# Mutating a minibinder against Protein Njmu-R1

The target is Protein Njmu-R1 from Polyneoptera: MAESSEDQDTSDKCDTSPTYSYAVYLYEPERFFMTTEVNGSDVEIKQYGSNDTLGFDLVTSPLMPDQEHKLRLFLVRRLLKGAIYMGTGNFSGMDFSLSENTVAPSPAVCYYILLPCQHSTPQQVMICLLATAETNLEVFRPELTQFCQMLVSHIPSDKEKPLPVSASARLMTWYSICLQYIGRVLRELGQNVSSLLQLAQQSGHIVGGAGVNQTLADDTERFLEACTVAECLPASQLPTGEVATLQKTDKQTHVVEDVECNAYCTEWTHLLLDLGHSAEPWRLRRVLEAFKLKTIKDMNRLKRLLKQSESDHYSLYRAYSFLWQSGNSDILLRQAKLEGSSAPDIIATLEEHFSYINTECAPTAM

The starting minibinder is: GSIYSKREQRFTLAKHHAEHNREELSKISPDDDTPDAQRMRRELAWLNRQLPKFEYTPEDIAEILSR

Predicted complex (target, then binder):
């Protein structure tokens, strides 16, 4: 039964719920170019809009027919111009809106990627993920790429075969999987997210333990991947084999290992919690990216200060002051050791000084 | 590695830390009870006690070793 619009219209809420969609195509380049004749820059795009024997065949999409037609023409045009590289995700605005009943509809933004079909050498798969422009899909490029790479092995190479139920279910929930995981992790872990941020700086990995379902385990792993420094460092500078375990009890969800959380990770956790688990996903994602980039920047700054300290006493104090103000001295000094710093004596001196200050000058040192 | 000995590093780090706290405390009221002011005072007091201990003369070292 339709509700009265007057009851709904008294809310000051903006509709921030994103509209999203998808499409999947099978692509056979040899067949595609046989059925299309290219004469200079002119292309007969209409031939592909209505013929499923053209080597670019729709597997599935919930798009309205005119939306799917416009998307198909856009993709065919780019394929004919050689503008799509295999394995590289792309973003483009579409000539249609997903929210057809809004007063001022914004165009859809499409993420699309062309991937090889592992079971059939000549066939390739085009996966398209669409959302409103306000979604800021671009910040989720790594999540979208990984999602599509994992999905492609489940897509049949025969256009006559239906998509497996599990693949269809994942495809229908792509937005939740790729974008909404940060909010779920924040809601589930709360303040315990500080342990994930600490682990991310140590290039650690996490697995689900007691009480943790697969969705939460995957969300937490995805959270770590979004803010880990591991992707920004050479493999020789990474700690080896650290795997932590996530546990869910009646009272909390937390990392089992005793991960001491420094002030830096606590402060960044507060930034995330102040936004809230219901904040727009792109805002949460940008905080994770900023955390990662700030950590790398601080690592590089310490590296320069340590080098200067080899021959400049005041730079030694500047290194101490920087480390103190960062709230992250444990991580930064550990990383400097792993990088094979030429100044292990300076690192030891800084560690010793922190130890004395923390034990002898604490406010409870009576 | 540093061109300075471990002892020189320890001494100069403590010296500069004390100088910094002394300078910052001179900019605020002696009655300032903020956590930062209290921290700097505790640190400065400890550093002042440690600086003579970090700066041994050759005679001090020989006396200690003879005990």
């Amino acid at each position: 039964m339709a509700e009265s619009s007057e009851d709904q219209d008294t809310s000051d809420k903006c509709d921030t719920s994103p509209t999203y969609s998808y499409a999947v195509y099978l692509y056979e380049p040899e067949r595609f170019f046989m059925t299309t004749e290219v004469n200079g820059s002119d292309v007969e795009i209409k031939q592909y809009g209505s013929n499923d024997t053209l080597g670019f065949d729709l597997v599935t999409s919930p798009l309205m027919p005119d939306q799917e037609h416009k998307l198909r023409l856009f993709l065919v045009r780019r394929l004919l111009k050689g503008a799509i590289y295999m394995g590289t995700g792309n973003f483009s605005g579409m000539d249609f809106s997903l929210s057809e009943n809004t007063v001022a509809p914004s165009p859809a933004v499409c993420y699309y990627i062309l991937l090889p079909c592992q079971h059939s050498t000549p066939q390739q798969v085009m996966i398209c993920l669409l959302a409103t422009a306000e979604t800021n899909l671009e910040v989720f490029r790594p999540e979208l790429t990984q999602f599509c790479q994992m999905l492609v092995s489940h897509i049949p190479s025969d256009k006559e075969k239906p998509l497996p139920v599990s693949a269809s279910a994942r495809l229908m929930t792509w937005y939740s999987i790729c974008l909404q995981y940060i909010g779920r992790v924040l809601r589930e872990l709360g303040q315990n997210v500080s342990s994930l941020l600490q682990l991310a700086q140590q290039s650690g990995h996490i697995v689900g333990g007691a009480g943790v379902n697969q969705t939460l385990a995957d969300d937490t792993e995805r959270f770590l991947e979004a803010c880990t420094v591991a992707e920004c460092l050479p493999a020789s500078q990474l700690p080896t084999g650290e795997v932590a375990t996530l546990q869910k009890t009646d009272k909390q969800t937390h990392v089992v290992e005793d991960v001491e959380c420094n002030a830096y990770c606590t402060e960044w956790t507060h930034l995330l919690l102040d936004l809230g688990h219901s904040a727009e996903p792109w805002r949460l994602r940008r905080v994770l990216e900023a955390f990662k980039l700030k950590t790398i920047k601080d690592m590089n700054r310490l590296k320069r200060l340590l080098k200067q300290s080899e021959s400049d006493h005041y730079s030694l104090y500047r290194a101490y002051s920087f480390l103190w103000q960062s709230g992250n001295s444990d991580i930064l000094l550990r990383q400097a050791k792993l990088e094979g710093s030429s100044a292990p004596d300076i690192i030891a001196t800084l560690e010793e000084h922190f130890s004395y200050i923390n034990t002898e000058c604490a406010p409870t040192a009576m | 590695g540093s061109i300075y000995s471990k002892r020189e590093q320890r001494f100069t780090l403590a010296k500069h830390h004390a100088e910094h706290n002394r300078e910052e405390l001179s900019k605020i009221s002696p009655d300032d009870d903020t956590p930062d002011a209290q921290r700097m005072r505790r640190e400065l007091a400890w550093l002042n006690r440690q600086l003579p201990k970090f700066e041994y003369t050759p005679e001090d070292i020989a006396e200690i070793l003879s005990r």

All structures and binding effects here are computed predictions, and none has been measured.

## The first and second helices

The starting design is our reference until a mutant beats it. Lys6Glu reverses a charge on the binder's first helix, where lysine rests against target Thr349. Of the two, the reference is by far the better predicted binder. The mutant cannot be placed reliably, plausibly because the nearby target acids Asp345 and Glu352 repel glutamate.

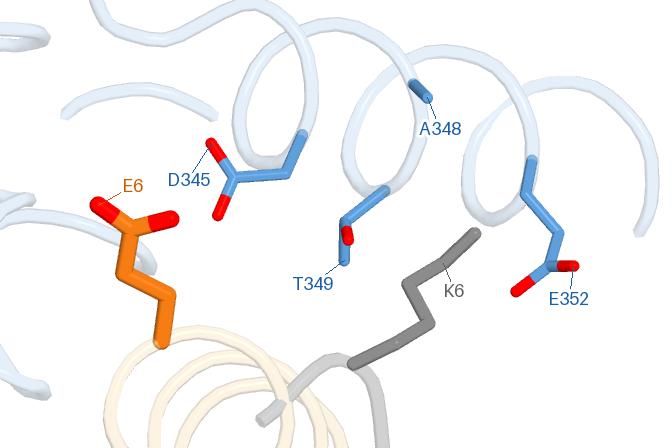
Lys6Glu on the reference pose, with the old side chain gray, the new one orange, and target Asp345, Thr349 and Glu352 blue. In every panel, a dashed line is a polar contact in that particular model; the text follows the consensus of the predictions, so the two can differ.

On the second helix, Glu43Lys replaces a glutamate lying against target Ile357 and Cys361. The change sharply decreases predicted affinity, and no dependable pose emerges. The glutamate has no salt bridge to the target, so its contacts don't explain this sensitivity.

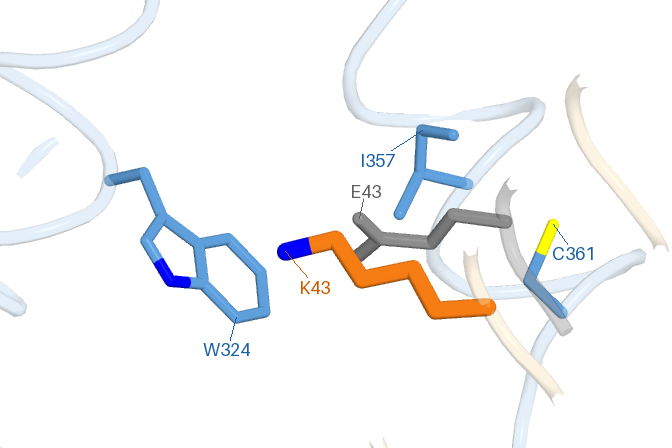
Glu43Lys on the reference pose, near target Trp324, Ile357 and Cys361.

Trp46Leu comes with Leu47Pro. The tryptophan covers target Tyr356, Ile357, Glu360 and Cys361, while the leucine grazes target His353. With the reference as baseline, the pair greatly lowers predicted affinity. Docking becomes uncertain: lost aromatic surface or a helix distorted by proline could each be responsible.

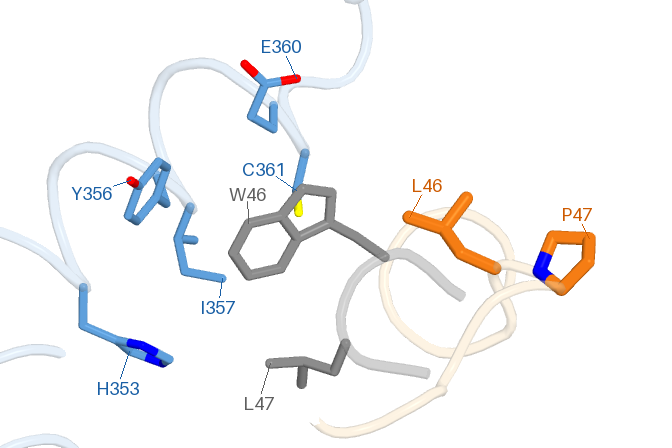
Trp46Leu and Leu47Pro on the reference pose, with target His353, Tyr356, Ile357 and Glu360.

Leu13Glu changes a first-helix leucine nestled among target Leu316, Tyr317, Tyr320 and His353. Computed binding drops steeply. No convincing complex forms, probably because burying a carboxylate in this largely hydrophobic pocket is costly.

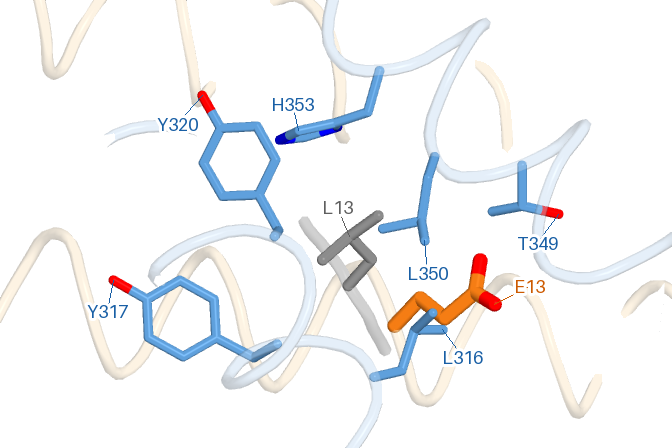
Leu13Glu on the reference pose, among target Leu316, Tyr317, Tyr320 and His353.

Leu13Phe tests the same pocket, together with Ile3Asn in the binder's N-terminal loop. That isoleucine touches target Ser311 and shares a backbone hydrogen bond with target Glu310. Honestly, the mutant looks like a big step backward in the predictions. Its placement is unresolved; phenylalanine may crowd the pocket, or asparagine may unsettle the loop.

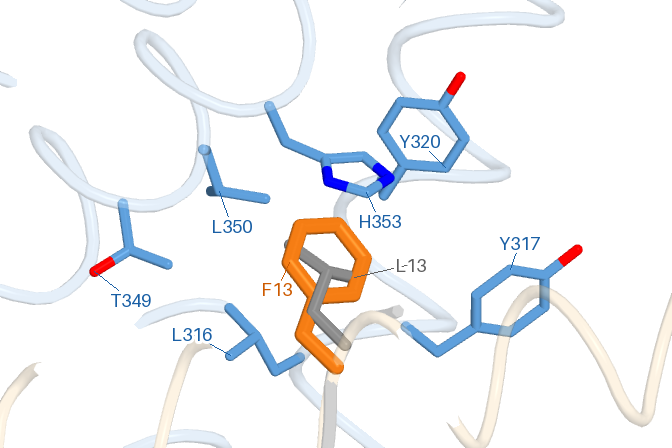
Leu13Phe with target Leu316, Tyr317, Tyr320 and His353.

## The edges and the aromatic patch

Gly1Arg is paired with Arg42Lys. The glycine makes a backbone hydrogen bond with target Ser342, and binder Arg42 bonds to the backbone of target Cys361 while leaning on target Pro363. Together they severely weaken predicted binding, leaving no trustworthy pose. Lysine may not reproduce arginine's hydrogen-bond geometry, though the new N-terminal bulk could also matter.

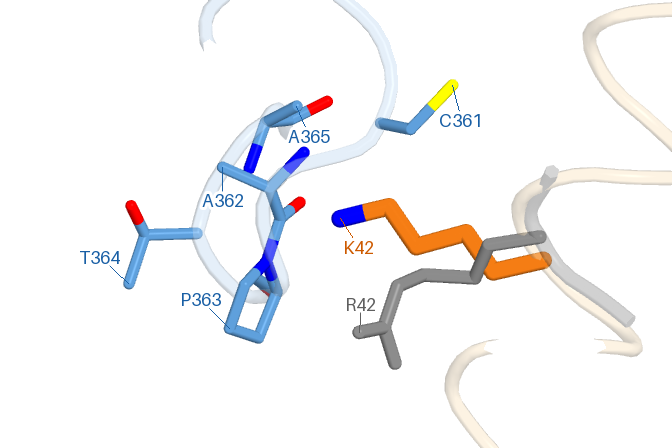
Arg42Lys on the reference pose, beside target Cys361, Ala362 and Pro363.

Lys6Met and His17Trp alter the lysine on target Thr349 and a histidine that hydrogen-bonds to target His353 amid target Tyr317, Tyr320 and Ile357. Between mutant and reference, the reference is expected to bind much better. Methionine now meets target Asp345. Tryptophan keeps both tyrosines and reaches target Ser321 and Trp324, but the hydrogen bond is gone, and binder Leu13 and His20 lose target Tyr317. The larger ring may disturb its neighbours, although its effect isn't isolated.

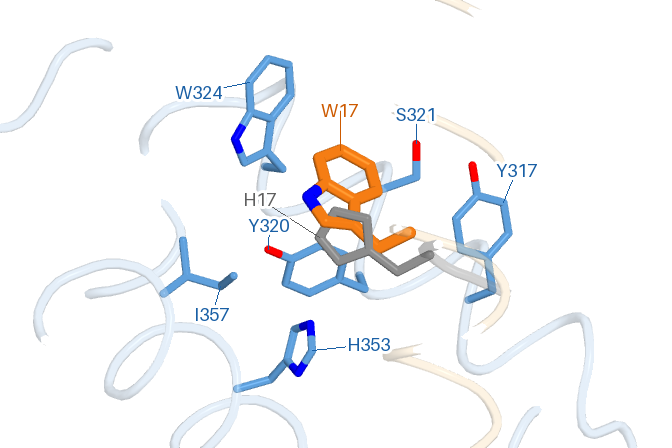
His17Trp with target Tyr317, Tyr320, Trp324 and His353.

His16Ser and Arg39Glu replace a histidine against target Tyr314 and Tyr317 and an arginine against target Trp324. These changes decrease modelled affinity substantially, and the binder finds no clear position. Both original side chains have flat groups suited to aromatic rings, so either loss could hurt.

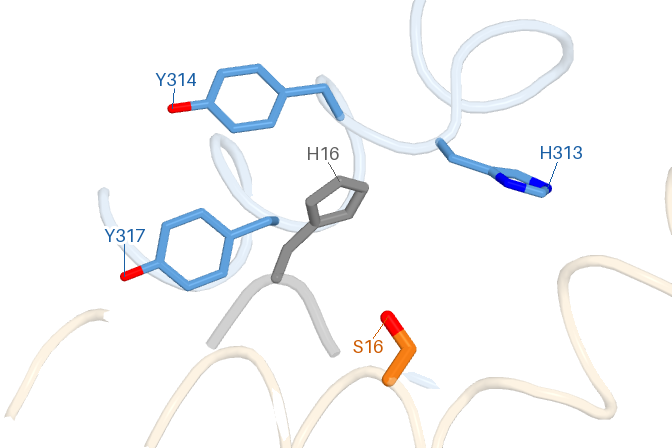
His16Ser on the reference pose, with target His313, Tyr314 and Tyr317.

Thr12Tyr and Leu13Tyr replace the threonine on target His313 and the pocket leucine. Relative to the reference, they lower predicted affinity by a wide margin. There is no reliable pose to inspect. As with phenylalanine, a ring may be too bulky at position 13, but neither aromatic is tested alone.

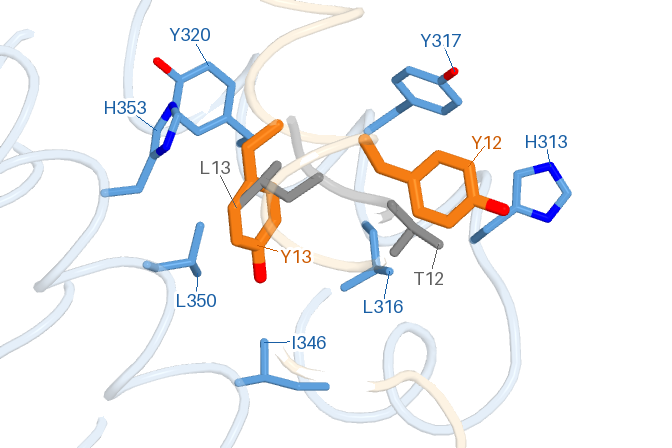
Thr12Tyr and Leu13Tyr with target His313, Leu316, Tyr317 and Tyr320.

Ile3Leu and Ala14Gly change the loop residue beside target Glu310 and Ser311 and an alanine just brushing target His353. Predicted binding falls a long way, with no settled arrangement of the complex. Glycine could destabilize the first helix, or the loop could depend on isoleucine's beta-branched shape.

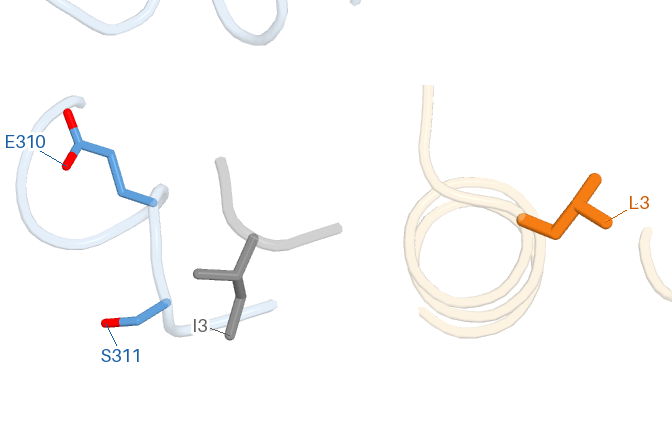
Ile3Leu on the reference pose, beside target Glu310 and Ser311.

Arg39Asn alone replaces the arginine lying on target Trp324. This one looks like a step backward for predicted binding. Asparagine hardly reaches the ring, suggesting that arginine's length, and perhaps a cation–π interaction, is useful here.

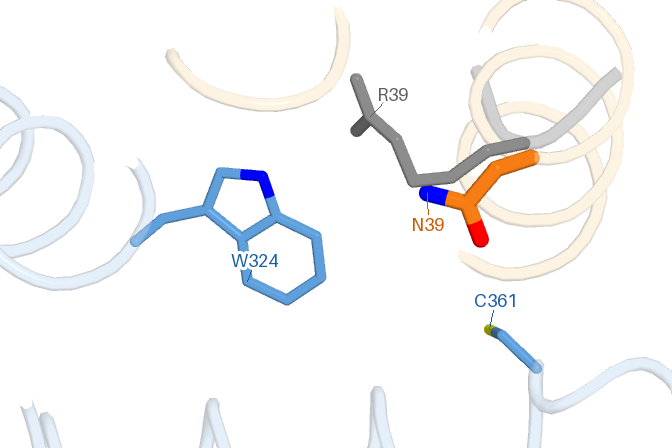
Arg39Asn with target Trp324 and Cys361.

## The N-terminal loop and the helix flanks

Lys6Thr and Ala14Met change the residues beside target Thr349 and His353, respectively. The pair strengthens predicted binding and becomes the new reference. Threonine only skims target Asp345 and Thr349, methionine only skims target His353, and binder Gly1 and Ser2 lose hydrogen bonds to target Ser342 and Asp345. The contacts don't account for the gain.

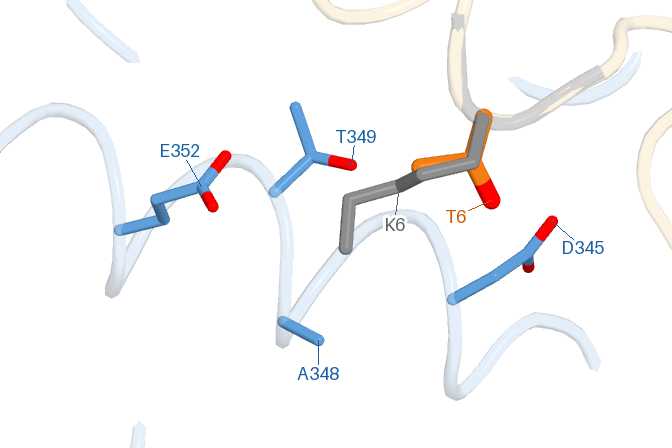
Lys6Thr with target Asp345, Thr349 and Glu352.

On that background come Tyr4Lys and His16Glu. The tyrosine lies along target Glu310 through His313 and bonds to the backbone of target Ser311; the histidine sits against target Tyr314 and Tyr317. Of the two designs, the reference is much the stronger predicted binder. The pose shifts, lysine makes no lasting contact, glutamate keeps only target Tyr317, and binder Ile3 lets go. Although the first helix gains some packing, one or both rings probably help anchor this end.

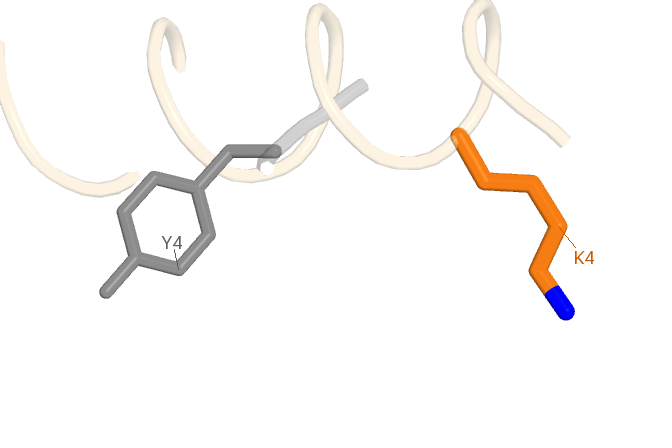
Tyr4Lys with the reference binder laid onto the new pose, and no target residue close enough to draw.

Leu47Lys changes the second-helix leucine at the fringe of target His353. It decreases computed affinity drastically, and the binding mode becomes unclear. So slight a contact doesn't explain that; perhaps the leucine holds the binder's helices together, which would also fit the proline-containing mutant.

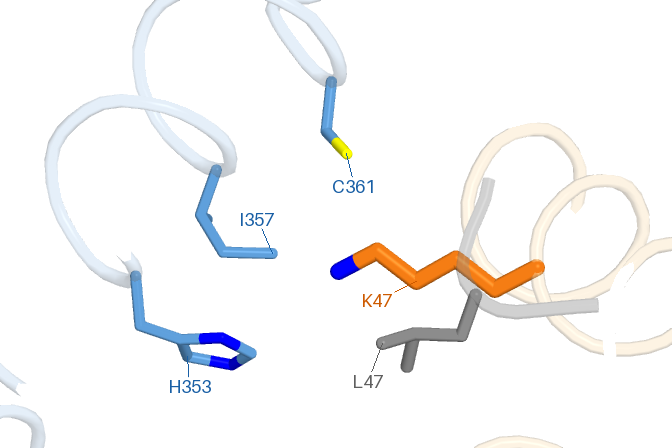
Leu47Lys on the reference pose, near target His353, Ile357 and Cys361.

Thr12Leu replaces the threonine against target His313. Compared with the reference, it raises predicted affinity and is carried forward. Leucine keeps that contact, and binder His16 gains hydrogen bonds to the side chain and backbone of target His313. Binder Tyr4 switches its hydrogen bond from target Ser311 to that same backbone, while binder Ser2 leaves target Ile346. Leucine's nonpolar surface and preference for helices may seat this region better.

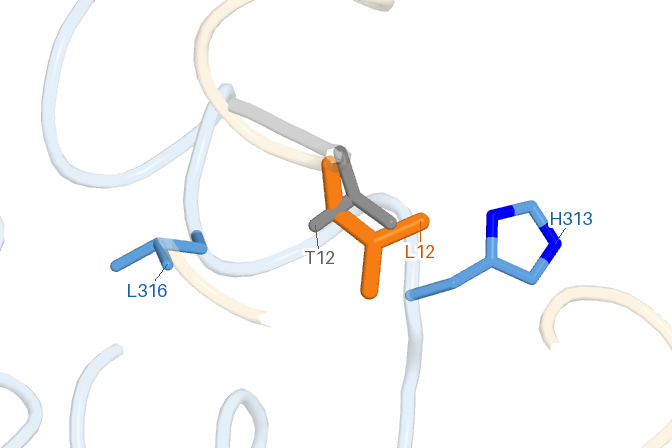
Thr12Leu with target His313 and Leu316.

Gly1Lys adds a side chain where glycine only grazes target Glu310. Predicted binding stays about level, so the reference stands. Lysine bonds to target Glu310 through its own backbone, and binder Arg42 loses contact with target Ala362. The added charge finds no salt bridge, which may be why little changes.

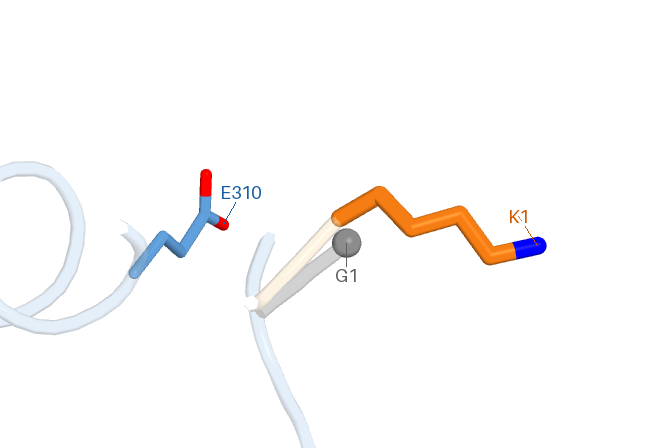
Gly1Lys beside target Glu310.

Thr6Lys restores lysine where threonine skims target Asp345 and Thr349, and Glu55Gly changes a loop residue with no regular target contact. Honestly, the prediction looks like a wash, and neither mutation is kept. Lysine touches target Asp345 and forms a salt bridge with target Glu352, while glycine stays unengaged. Meanwhile, binder Gln9 loses its hydrogen bond to target Asp345 and binder Arg10 its packing against target Glu352, possibly cancelling the benefit. This hints that Ala14Met matters more than Lys6Thr, but Glu55Gly clouds the comparison.

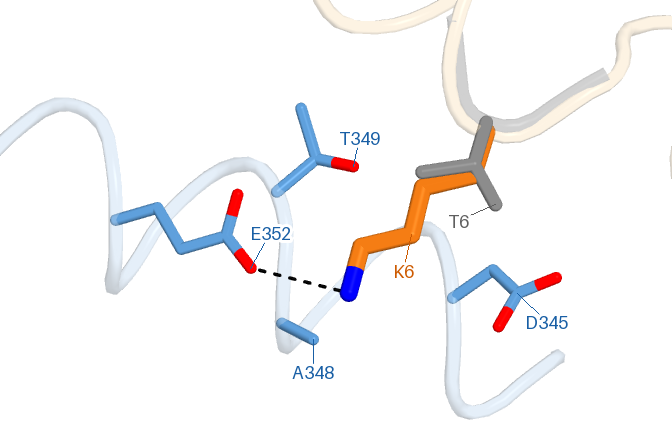
Thr6Lys with target Asp345, Thr349 and Glu352.

## The interface as a whole

The best design carries Lys6Thr, Thr12Leu and Ala14Met, and is predicted to bind far better than the start: GSIYSTREQRFLLMKHHAEHNREELSKISPDDDTPDAQRMRRELAWLNRQLPKFEYTPEDIAEILSR

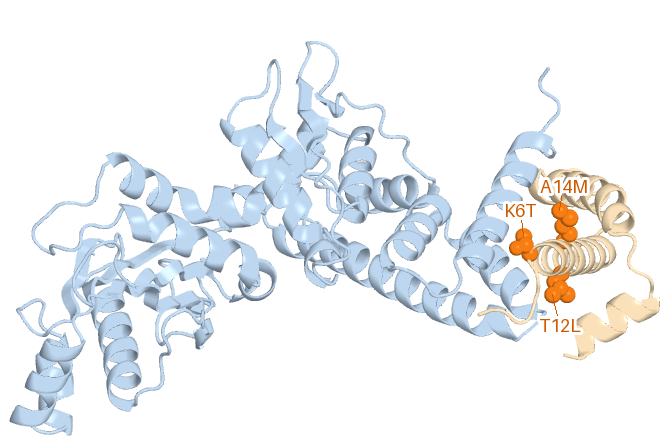
The final complex, with the target pale blue, the binder pale orange and side chains that differ from the start as orange spheres.

The predictions favor a first helix that puts Leu13 into the pocket lined by target Leu316, Tyr317 and Tyr320, with binder His16 and His17 supplying both ring packing and hydrogen bonds. Beside target His313, they prefer leucine to threonine at binder position 12, with binder Ile3 and Tyr4 lying along the adjoining stretch. Binder Gln9 and Arg10 serve the target's acids, Asp345 and Glu352, though neither is tested by mutation. Threonine at 6 and methionine at 14 are favored as a pair.

On the binder's second helix, the predictions favor a long Arg39 reaching target Trp324, along with Glu43 and a hydrophobic Leu47. Binder Arg42 and Trp46 also look worth keeping, on evidence from double mutants only. The clearest things to avoid are glutamate at binder position 6 or 13 and lysine at 43 or 47. More tentatively, the predictions disfavor bulky aromatics at 13 and 17, and glycine or proline within the contacting helices.